# A small binder on the nucleotide-site face of a HIT family protein

## The surface being covered

The target is a HIT family protein from Actinomycetes, and the sequence shown may be one domain of it. HIT proteins are named for a histidine triad motif. The binder covers a face with a greasy center and polar edges. Target L17, F19 and M33 form the center. The flexible N-terminal stretch from M1 to V9 lies along one side, with the positive charge of R4. H21 to H23 and E84 to H89 add polar and aromatic groups, and K35, H37 and E46 mark another edge.

Target sequence: MSGRTPVTVVAETDAVLAFEHTHPSHPVHIVVMPKQHTPSLVDLGEGGDALLLKVLTVARDVAARVQEEHGAARVTANLGSYQESEHLHIHVTYGHQLESA

The binder is a 90-residue minibinder, mostly strands with one helix.

Starting binder sequence: MKVKSLKFYYEDGEDSVLEIEFESGTKLKLIAYKNGSFSFEIENYNKDSEIDEIIDLLKKTKKAFLAPIDKKTVLLFVGDKVYEFEIVKN

In silico complex, binder last:
């Protein structure tokens, strides 16, 4: 018995974490992010291109699994007013936006 | 878990800071450093089994990561546990 919310970790490396979104906008919605602060896709901070490549490598592997399981996947990075936090999120999604739920 | 208040921000561009007031009145401030280590402080402690579990885990764990989800929600990864903190709306 626990008071914590279940969170499914999909992948983790020393630099990158991927987990199922706790408030998904699609039937499949996985978030991939660097562990080091990276403000956005266009403001990479101290981690620079090398960290971004590590993030995108994990996102690619996750997207490949979603595509294999479901036949398609979308990979999205939000900028500006579309960002919900000041830390890079790469979203891997599949399916119809949950407007029909 | 629902909390009375939550404030998340980055300090000096790299360190992530989480400040929580639990509904019991207990306050937690956690600073996660970029090397993965962290420090924390507890104020106005009130006994609560869920909060005590978190405090005990923080005392015995060396690494933690804070994942901001949106303006009202933050995940804390510590040990083999993940805690979601979300602001209670009134």
């Amino acid at each position: 018995m626990s008071g914590r919310t279940p969170v499914t970790v999909v992948a983790e490396t020393d630099a990158v974490l991927a987990f199922e979104h706790t408030h998904p906008s699609h039937p499949v919605h996985i978030v991939v992010m660097p562990k080091q602060h990276t403000p956005s896709l266009v403001d990479l901070g101290e981690g620079g291109d090398a960290l971004l490549l590590k993030v995108l490598t994990v996102a690619r592997d996750v997207a490949a699994r979603v595509q294999e399981e479901h036949g398609a996947a979308r990979v999205t990075a939000n900028l500006g007013s579309y960002q919900e936090s000041e830390h890079l999120h790469i979203h891997v999604t599949y399916g119809h936006q949950l407007e029909s739920a | 878990m629902k909390v009375k208040s939550l404030k998340f921000y980055y300090e000096d561009g790299e360190d992530s800071v989480l400040e929580i007031e639990f509904e019991s009145g207990t306050k937690l401030k956690l600073i996660a450093y970029k090397n993965g280590s962290f420090s924390f402080e507890i104020e106005n402690y009130n006994k609560d089994s869920e909060i005590d579990e978190i405090i005990d885990l923080l005392k015995k764990t060396k690494k933690a990561f804070l994942a901001p989800i949106d303006k009202k929600t933050v995940l804390l990864f510590v040990g083999d546990k993940v805690y979601e903190f979300e602001i209670v709306k009134n």

Every structure and every effect on binding described here is computed by a prediction model; none has been measured in a laboratory.

In the starting design, binder F65, A67, I69, L75 and F77 cover the target's greasy center. Binder Y10 lies against target H37, K34 forms a salt bridge with target E46, and E84 hydrogen-bonds to target T5, T22 and H23. Two charges look misplaced: binder E14 sits near target E46, and binder K81 near target R4.

## The charged edges and the N-terminal stretch

Round 1 makes three changes, E14D, K81E and V82T, and compared with the starting design they are predicted to enhance affinity for the target. Binder K81 sat beside target R4, positive against positive; E81 forms a salt bridge with it. T82 keeps the contact V82 had with target V7 and adds a backbone-to-backbone hydrogen bond with target T5. D14 now touches target H37 but stays near the negative E46. The charge reversal at 81 is a likely contributor, though the three changes are not separated. All three are carried forward.

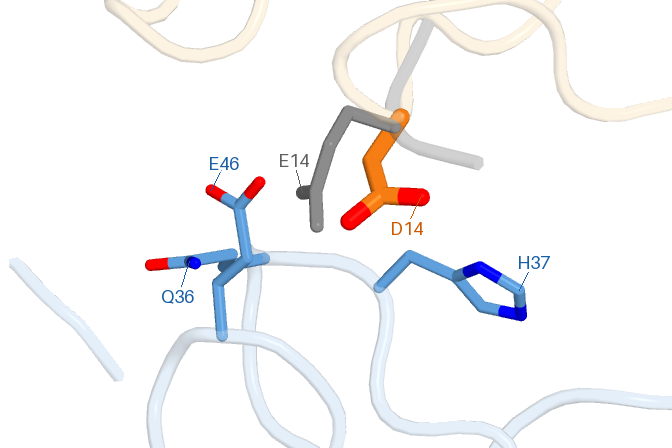
Close-up of E14D, with the old side chain in gray, the new one in orange and target residues Q36, H37 and E46 in blue. Only one of the repeated predictions is pictured each time, with dashes for its possible hydrogen bonds; some don't hold up in repeat predictions, and the text doesn't count them.

Round 2 combines D14P, I69V and E84Q, and the predicted affinity is at parity with the best design so far. P14 loses the contact with target H37, and V69 exchanges I69's contact with target F19 for light touches on several neighbors. Q84 keeps its backbone hydrogen bond to target T5 and its bond to T22. Glutamine is still polar, which probably helps it stay in place here. The changes are not adopted.

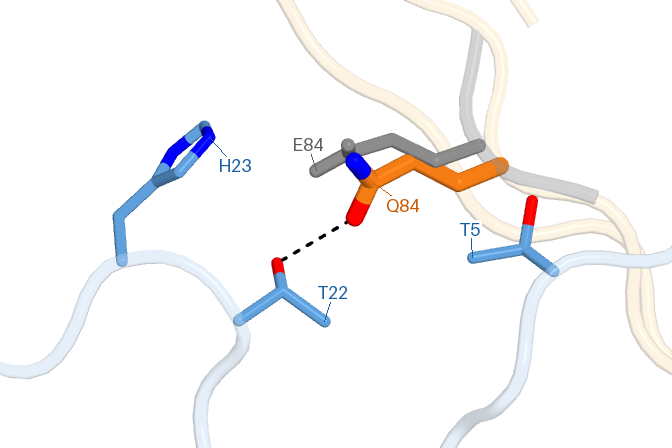
Close-up of E84Q, with target residues T5, T22 and H23.

Round 3 pairs Y10H with E86Y, and according to the prediction this variant binds the target worse than the best design so far. Binder Y10 rests against target H37 and H87; H10 hydrogen-bonds to H37 but no longer reaches H87. Y86 has no lasting contact, where E86 had only a slight one with target H23. The smaller ring at position 10 may cover less of the histidine pair, but the E86Y change could also contribute. The pair is dropped.

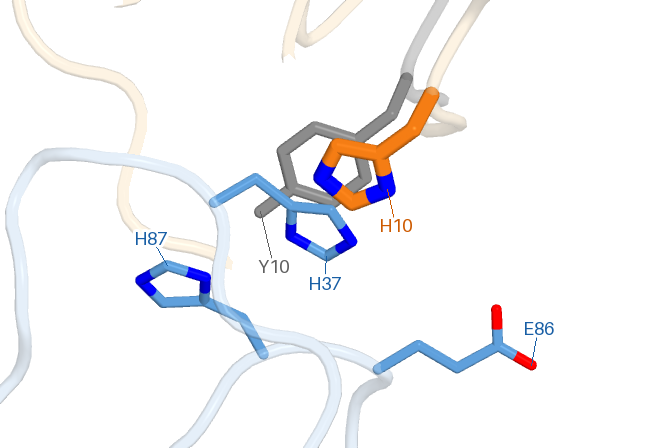
Close-up of Y10H, with target residues H37, E86 and H87.

## The greasy center and the contact with V7

Round 4 tries F65Y with T82I, and binding to the target drops, per the model. Y65 still touches target L17 and K35 and gains a side-chain hydrogen bond to the backbone of P34, but it loses M33. I82 keeps both of T82's contacts, with target T5 and V7. A plausible reason is that the tyrosine hydroxyl brings polarity into a greasy pocket, although T82I is not ruled out. Neither change is kept.

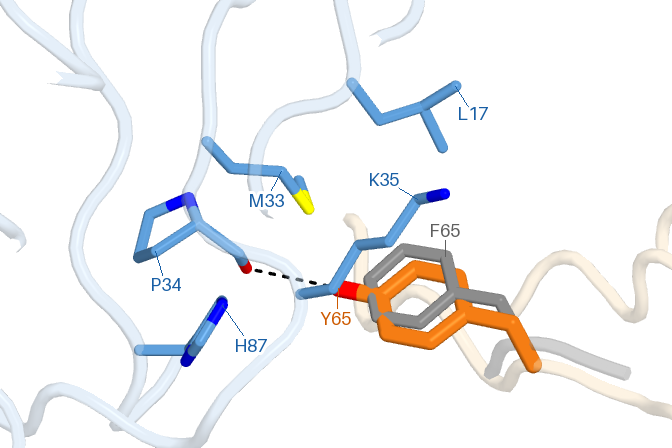
Close-up of F65Y, with target residues L17, M33, P34, K35 and H87.

Round 5 introduces M1K and T82H, and what they produce, where the target is concerned, is weaker predicted binding. H82 gives up the backbone pairing with target T5, though its side chain hydrogen-bonds to the backbone of V7. Elsewhere, binder E81 loses its salt bridge with target R4. K1 loses the slight contacts M1 made. The larger histidine may disturb this edge, while M1K adds positive charge near an already positive stretch; the round cannot tell them apart. The best design so far stands.

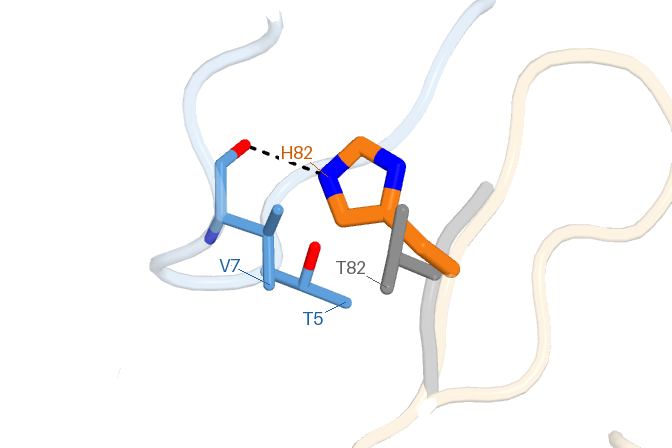
Close-up of T82H, with target residues T5 and V7.

## The helix and the target's first residues

Round 6 introduces L57V and Y83F into the binder, which raises its predicted affinity for the target. Position 57, on the helix, has no lasting target contact before or after. F83 lies against target G3 and R4 just as Y83 did, without the hydroxyl. Binder E53 gains a hydrogen bond to the backbone of target G3 and a contact with R4. Removing a polar group that made no listed hydrogen bond may be a small help, but the contacts do not say which change matters. Both are carried forward.

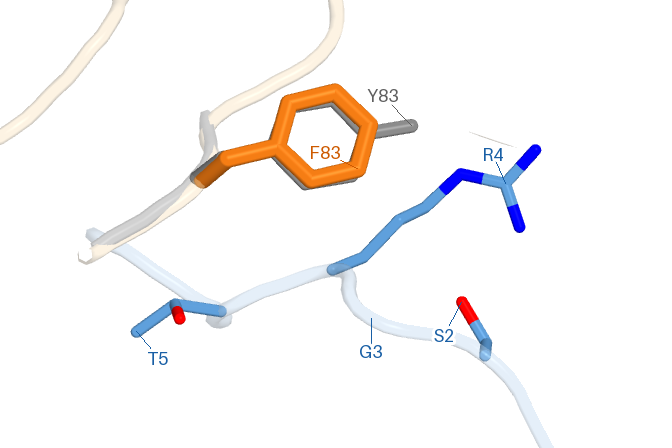
Close-up of Y83F, with target residues S2, G3, R4 and T5.

Round 7 makes the changes D14E and E50L; compared with the best design so far, they are predicted to preserve affinity for the target. E14 keeps the hydrogen bond to target Q36 but trades contact with H37 for contact with Q36, and it remains near E46. L50 moves from target M1 and G3 to S2. The salt bridge between binder K34 and target E46 is lost. Since aspartate and glutamate carry the same charge, a small effect at position 14 would be unsurprising. The best design so far is unchanged.

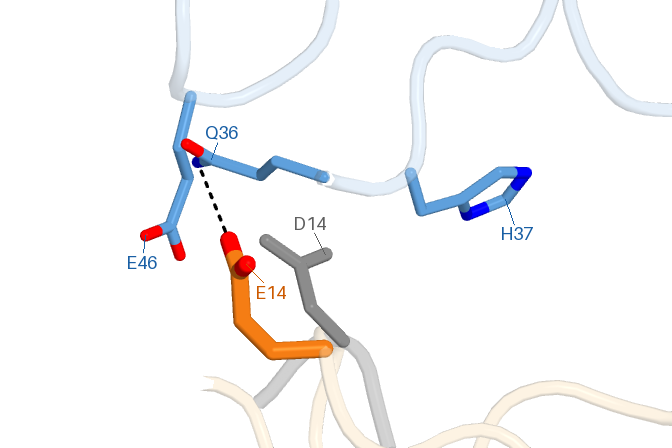
Close-up of D14E, with target residues Q36, H37 and E46.

Round 8 pairs Y10N with E53Y, and the predicted affinity shows a large loss. Binder E53 holds target R4 by a salt bridge and also hydrogen-bonds to S2 and the backbone of G3; Y53 touches only M1. N10 hydrogen-bonds to target H37 but loses H87. Tyrosine cannot replace glutamate's negative charge opposite R4, which probably accounts for part of the loss, with Y10N possibly adding to it. Both changes are discarded.

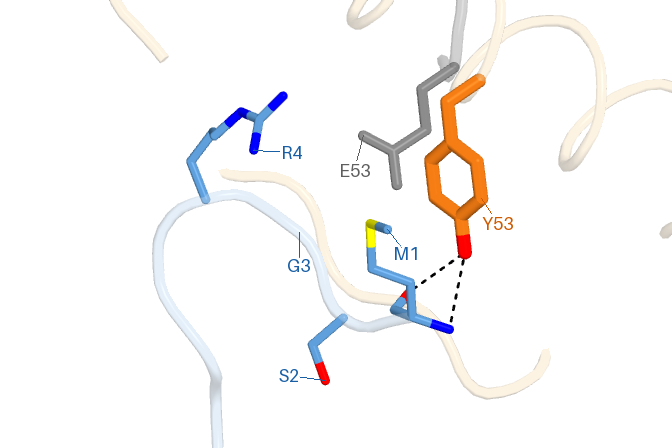
Close-up of E53Y, with target residues M1, S2, G3 and R4.

## The strand between T5 and F19

Round 9 tests T82H together with E84Y, and according to the prediction the variant binds the target worse than the best design so far. H82 again swaps its backbone bond with target T5 for a side-chain bond to the backbone of V7. Y84 loses its backbone hydrogen bond to T5 and its bond to T22, keeping the one to H23. The lost hydrogen bonds fit the weaker result, but the two neighboring changes cannot be judged separately. Neither is adopted.

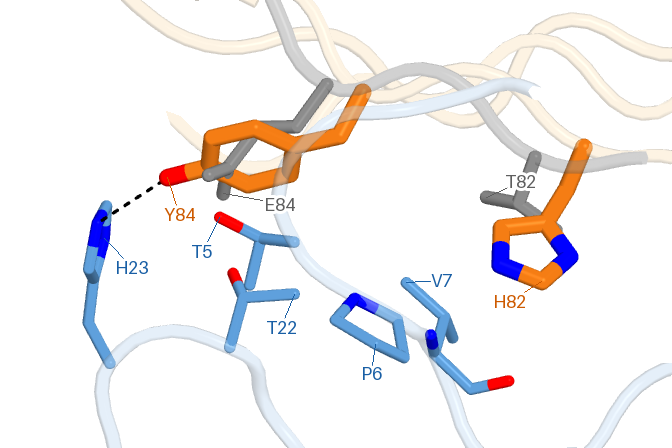
Close-up of E84Y and T82H, with target residues T5, P6, V7, T22 and H23.

Round 10 tries I69H, D70G and L75Y, and binding to the target drops sharply, per the model. H69 still touches target F19 and adds hydrogen bonds to H21 and H89. Y75 gains a hydrogen bond to target T22 but loses V7. G70 removes a negative charge that sat near target E84. The extra hydrogen bonds do not rescue the design, perhaps because polar groups replace greasy ones around F19. The set is dropped.

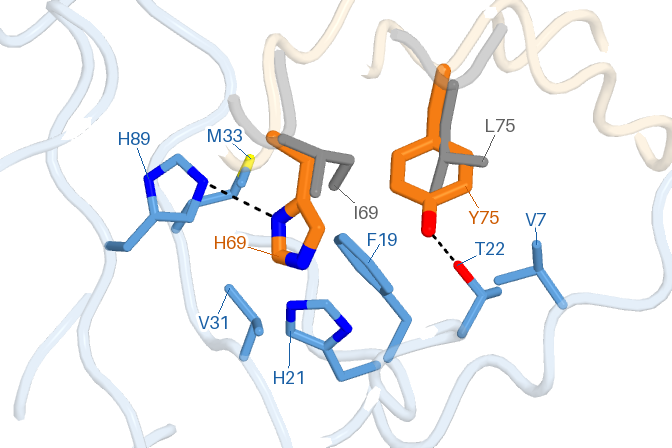
Close-up of I69H and L75Y, with target residues V7, F19, H21, T22, V31, M33 and H89.

Round 11 combines I69L and L75F, and what they produce, where the target is concerned, is much weaker predicted binding. L69 shifts from target F19 to H21. F75 touches the same three residues as L75: V7, F19 and T22. Binder A67 also loses F19. Both new side chains are greasy, so polarity is not the cause; the bulkier ring at 75 may fit poorly. The best design so far stays in place.

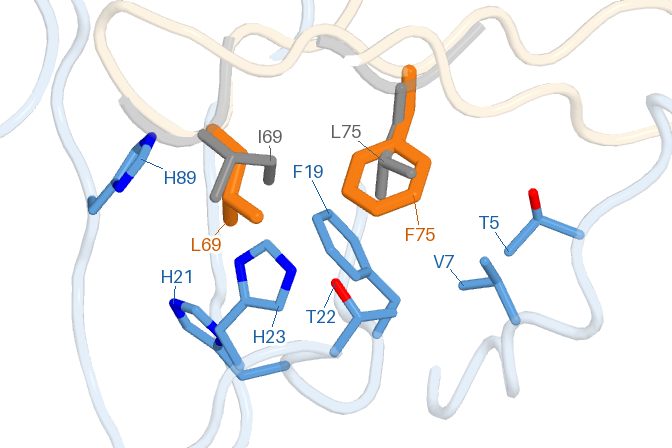
Close-up of I69L and L75F, with target residues T5, V7, F19, H21, T22, H23 and H89.

## The edge from K35 to E46

Round 12 introduces D14E and S16R into the binder, which greatly lowers its predicted affinity for the target. E14 touches target Q36 but loses its hydrogen bond there and its contact with H37. S16 had no lasting contact; the R16 side chain hydrogen-bonds to the backbone of target K35. Binder Y10 loses H87. Because D14E was tolerated alongside E50L, S16R is the likelier problem, perhaps because it sets a positive charge near a lysine. Neither change is kept.

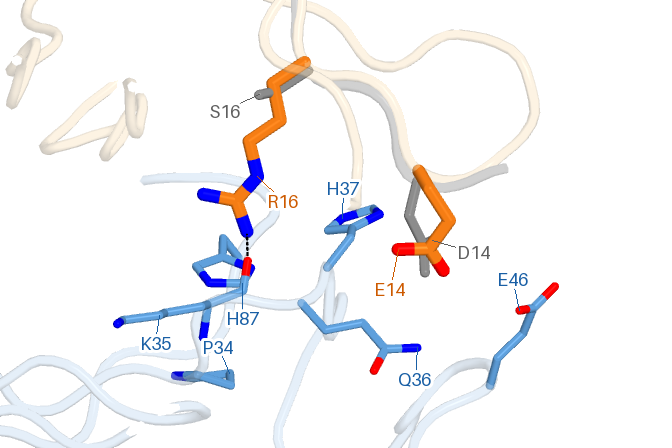
Close-up of D14E and S16R, with target residues P34, K35, Q36, H37, E46 and H87.

## The helix beside M1 and G3

Round 13 makes the changes E50P and I54L; compared with the best design so far, they are predicted to enhance affinity for the target. P50 only grazes target M1 and G3, where E50 had fuller contact, and position 54 touches nothing on the target in either form. Binder M1 gains a contact with target G3, while Y10 loses one with H87. These contacts do not explain the gain. Both changes are carried forward.

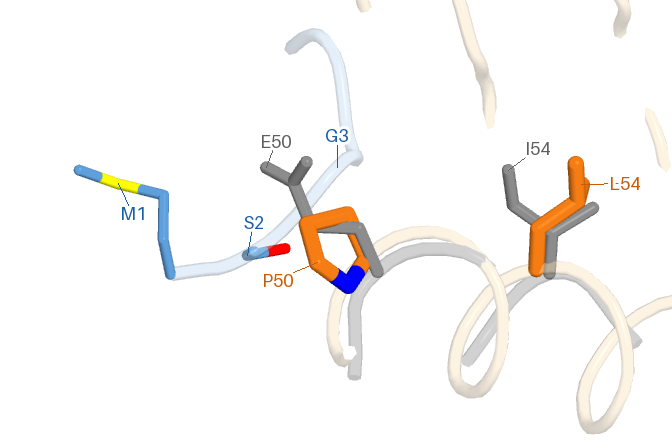
Close-up of E50P and I54L, with target residues M1, S2 and G3.

## The F19 contact and the residues behind it

Round 14 pairs I31T with I69L, and the predicted affinity is at parity. L69 keeps the contact with target F19, and position 31 meets no target residue in either form. Binder P68 loses H87 and L75 loses V7. Isoleucine and leucine are similar in size and greasiness, which suits the small effect. The best design so far is unchanged.

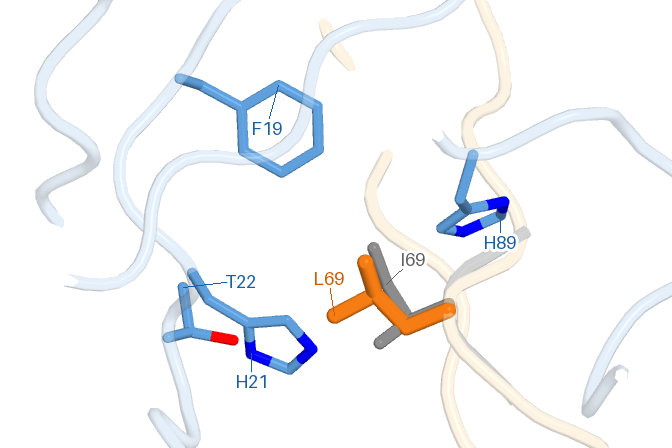
Close-up of I69L, with target residues F19, H21, T22 and H89.

Round 15 sets T61E beside I69L, and according to the prediction the variant binds the target no differently from the best design so far. L69 again holds target F19, and position 61 lies away from the target. Binder P68 loses its contact with H87, at no evident cost. The result again suggests that leucine is an acceptable substitute at 69. The pair is not adopted.

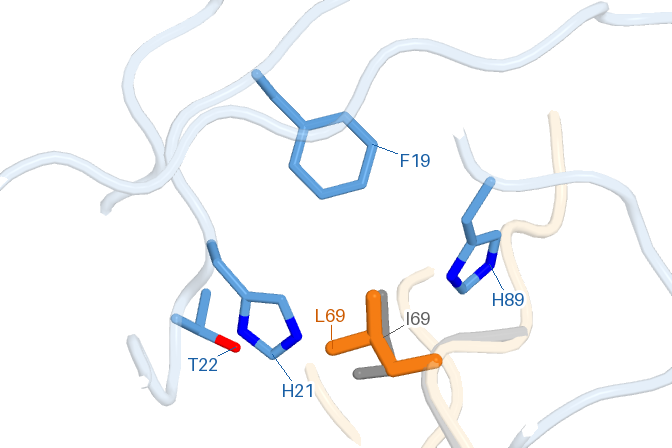
Close-up of I69L in the round with T61E, with target residues F19, H21, T22 and H89.

Round 16 tries V3A, K27I and I69L, and binding to the target drops, per the model. L69 still touches F19, and neither position 3 nor position 27 has a lasting target contact before or after. Binder Y10 regains H87, while P68 loses H87 and L75 loses V7. With I69L tolerated in the two preceding rounds, suspicion falls on V3A or K27I, whose effect would have to be indirect. All three are dropped.

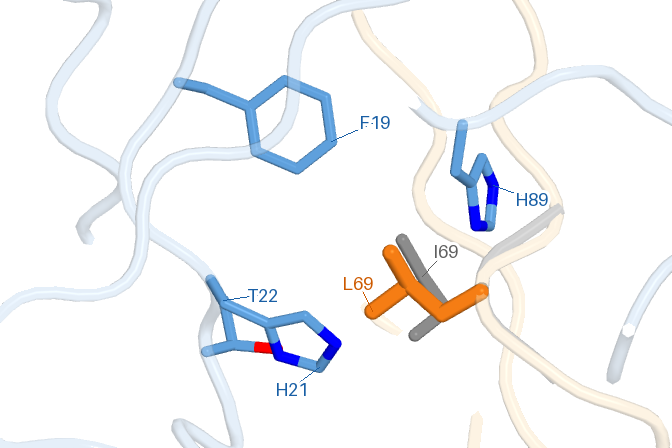
Close-up of I69L in the round with V3A and K27I, with target residues F19, H21, T22 and H89.

Round 17 keeps only V3A and I69L from that set, and what they produce, where the target is concerned, is weaker predicted binding. L69 touches both F19 and H21, and P68 loses H87. The loss therefore does not need K27I. V3A is the likelier cause, perhaps because alanine fills less space than valine within the binder. The best design so far stands.

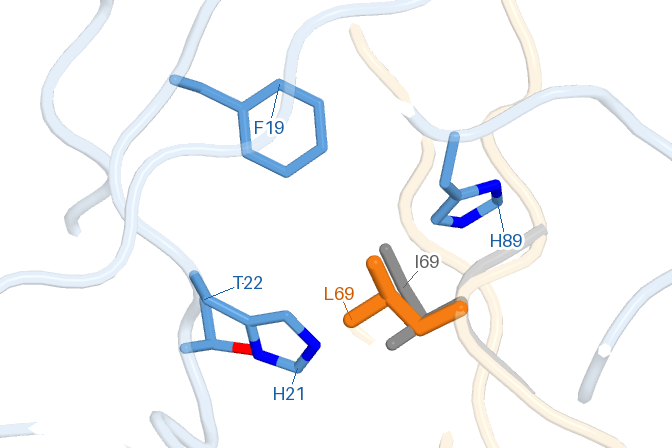
Close-up of I69L in the round with V3A, with target residues F19, H21, T22 and H89.

Round 18 introduces K27I and I31T into the binder, which lowers its predicted affinity for the target. Neither position has a lasting target contact in either form, so the interface does not explain the loss. I31T was tolerated beside I69L, which points, without proof, to K27I. Neither change is kept.

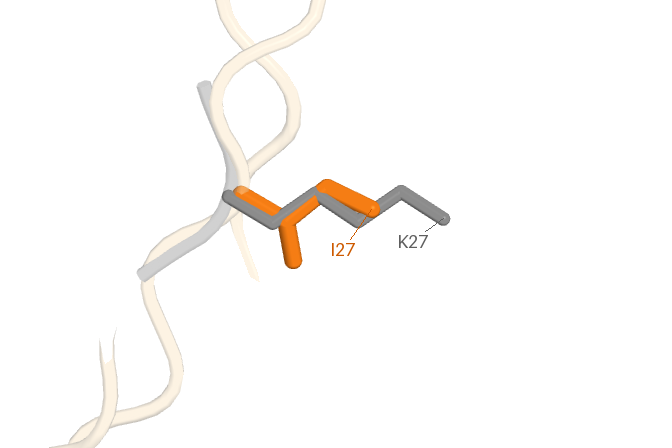
Close-up of K27I, with no target residue close enough to be drawn.

## The helix and the N-terminus together

Round 19 makes the changes P50E and V57L; compared with the best design so far, they are predicted to reduce affinity for the target. E50 loses the light touches on target M1 and G3, and L57 loses a slight one on R4. Binder E53 gives up S2, and Y10 gives up its hydrogen bond to H87. New backbone hydrogen bonds from binder G13, E84 and E86 do not make up for this. The result agrees with the earlier gains that brought in P50 and V57, though it does not separate them. The pair is dropped.

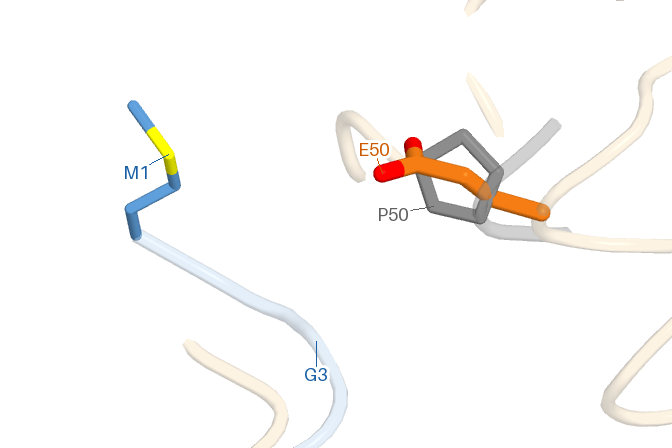
Close-up of P50E, with target residues M1 and G3.

## The final design

The overall best is the design from round 13, carrying E14D, E50P, I54L, L57V, K81E, V82T and Y83F. Its predicted binding is far better than that of the starting design, and the model is confident in the interface.

Final binder sequence: MKVKSLKFYYEDGDDSVLEIEFESGTKLKLIAYKNGSFSFEIENYNKDSPIDELIDVLKKTKKAFLAPIDKKTVLLFVGDETFEFEIVKN

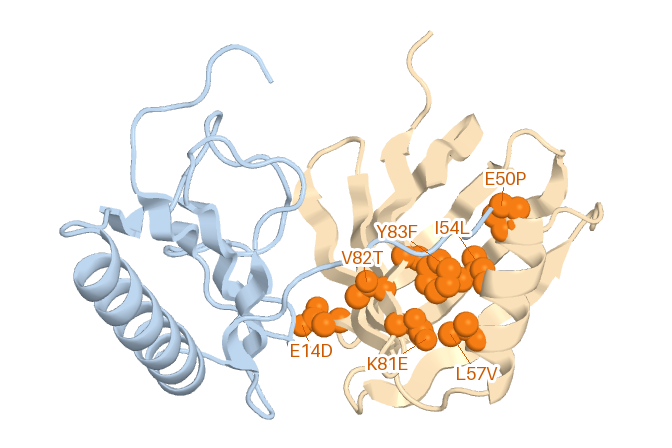
The whole final complex, with the target in pale blue, the binder in pale orange and the side chains that differ from the start as orange spheres.

## What this target wants from a binder

The predictions favor a greasy core on the binder set against target L17, F19 and M33. Phenylalanine at 65 and leucine at 75 are the safest choices: every round that replaces either one scores worse, though always with other changes present. Position 69 wants a greasy side chain; isoleucine serves, leucine is often tolerated, and histidine appears only in a round with a large loss.

Around target R4, they favor negative charge. Binder E53 and E81 both form salt bridges with it, and losing E53 accompanies a large drop. Nearby, F83 offers a flat greasy surface, while threonine at 82 pairs with target T5; isoleucine and histidine there appear only in weaker designs. Position 84 favors a side chain that can hydrogen-bond to T22, with glutamate or glutamine preferred over tyrosine.

At the histidine edge, tyrosine at 10 suits target H37 and H87 better than histidine or asparagine, as far as paired changes can show. Position 14 is more forgiving, and K34 offers a positive partner for target E46. A positive charge at 16, near target K35, is best avoided.

Finally, residues away from the interface still count. The predictions favor keeping V3 and K27, and keeping P50 and V57 on the helix, even though their contacts with the target are slight or absent.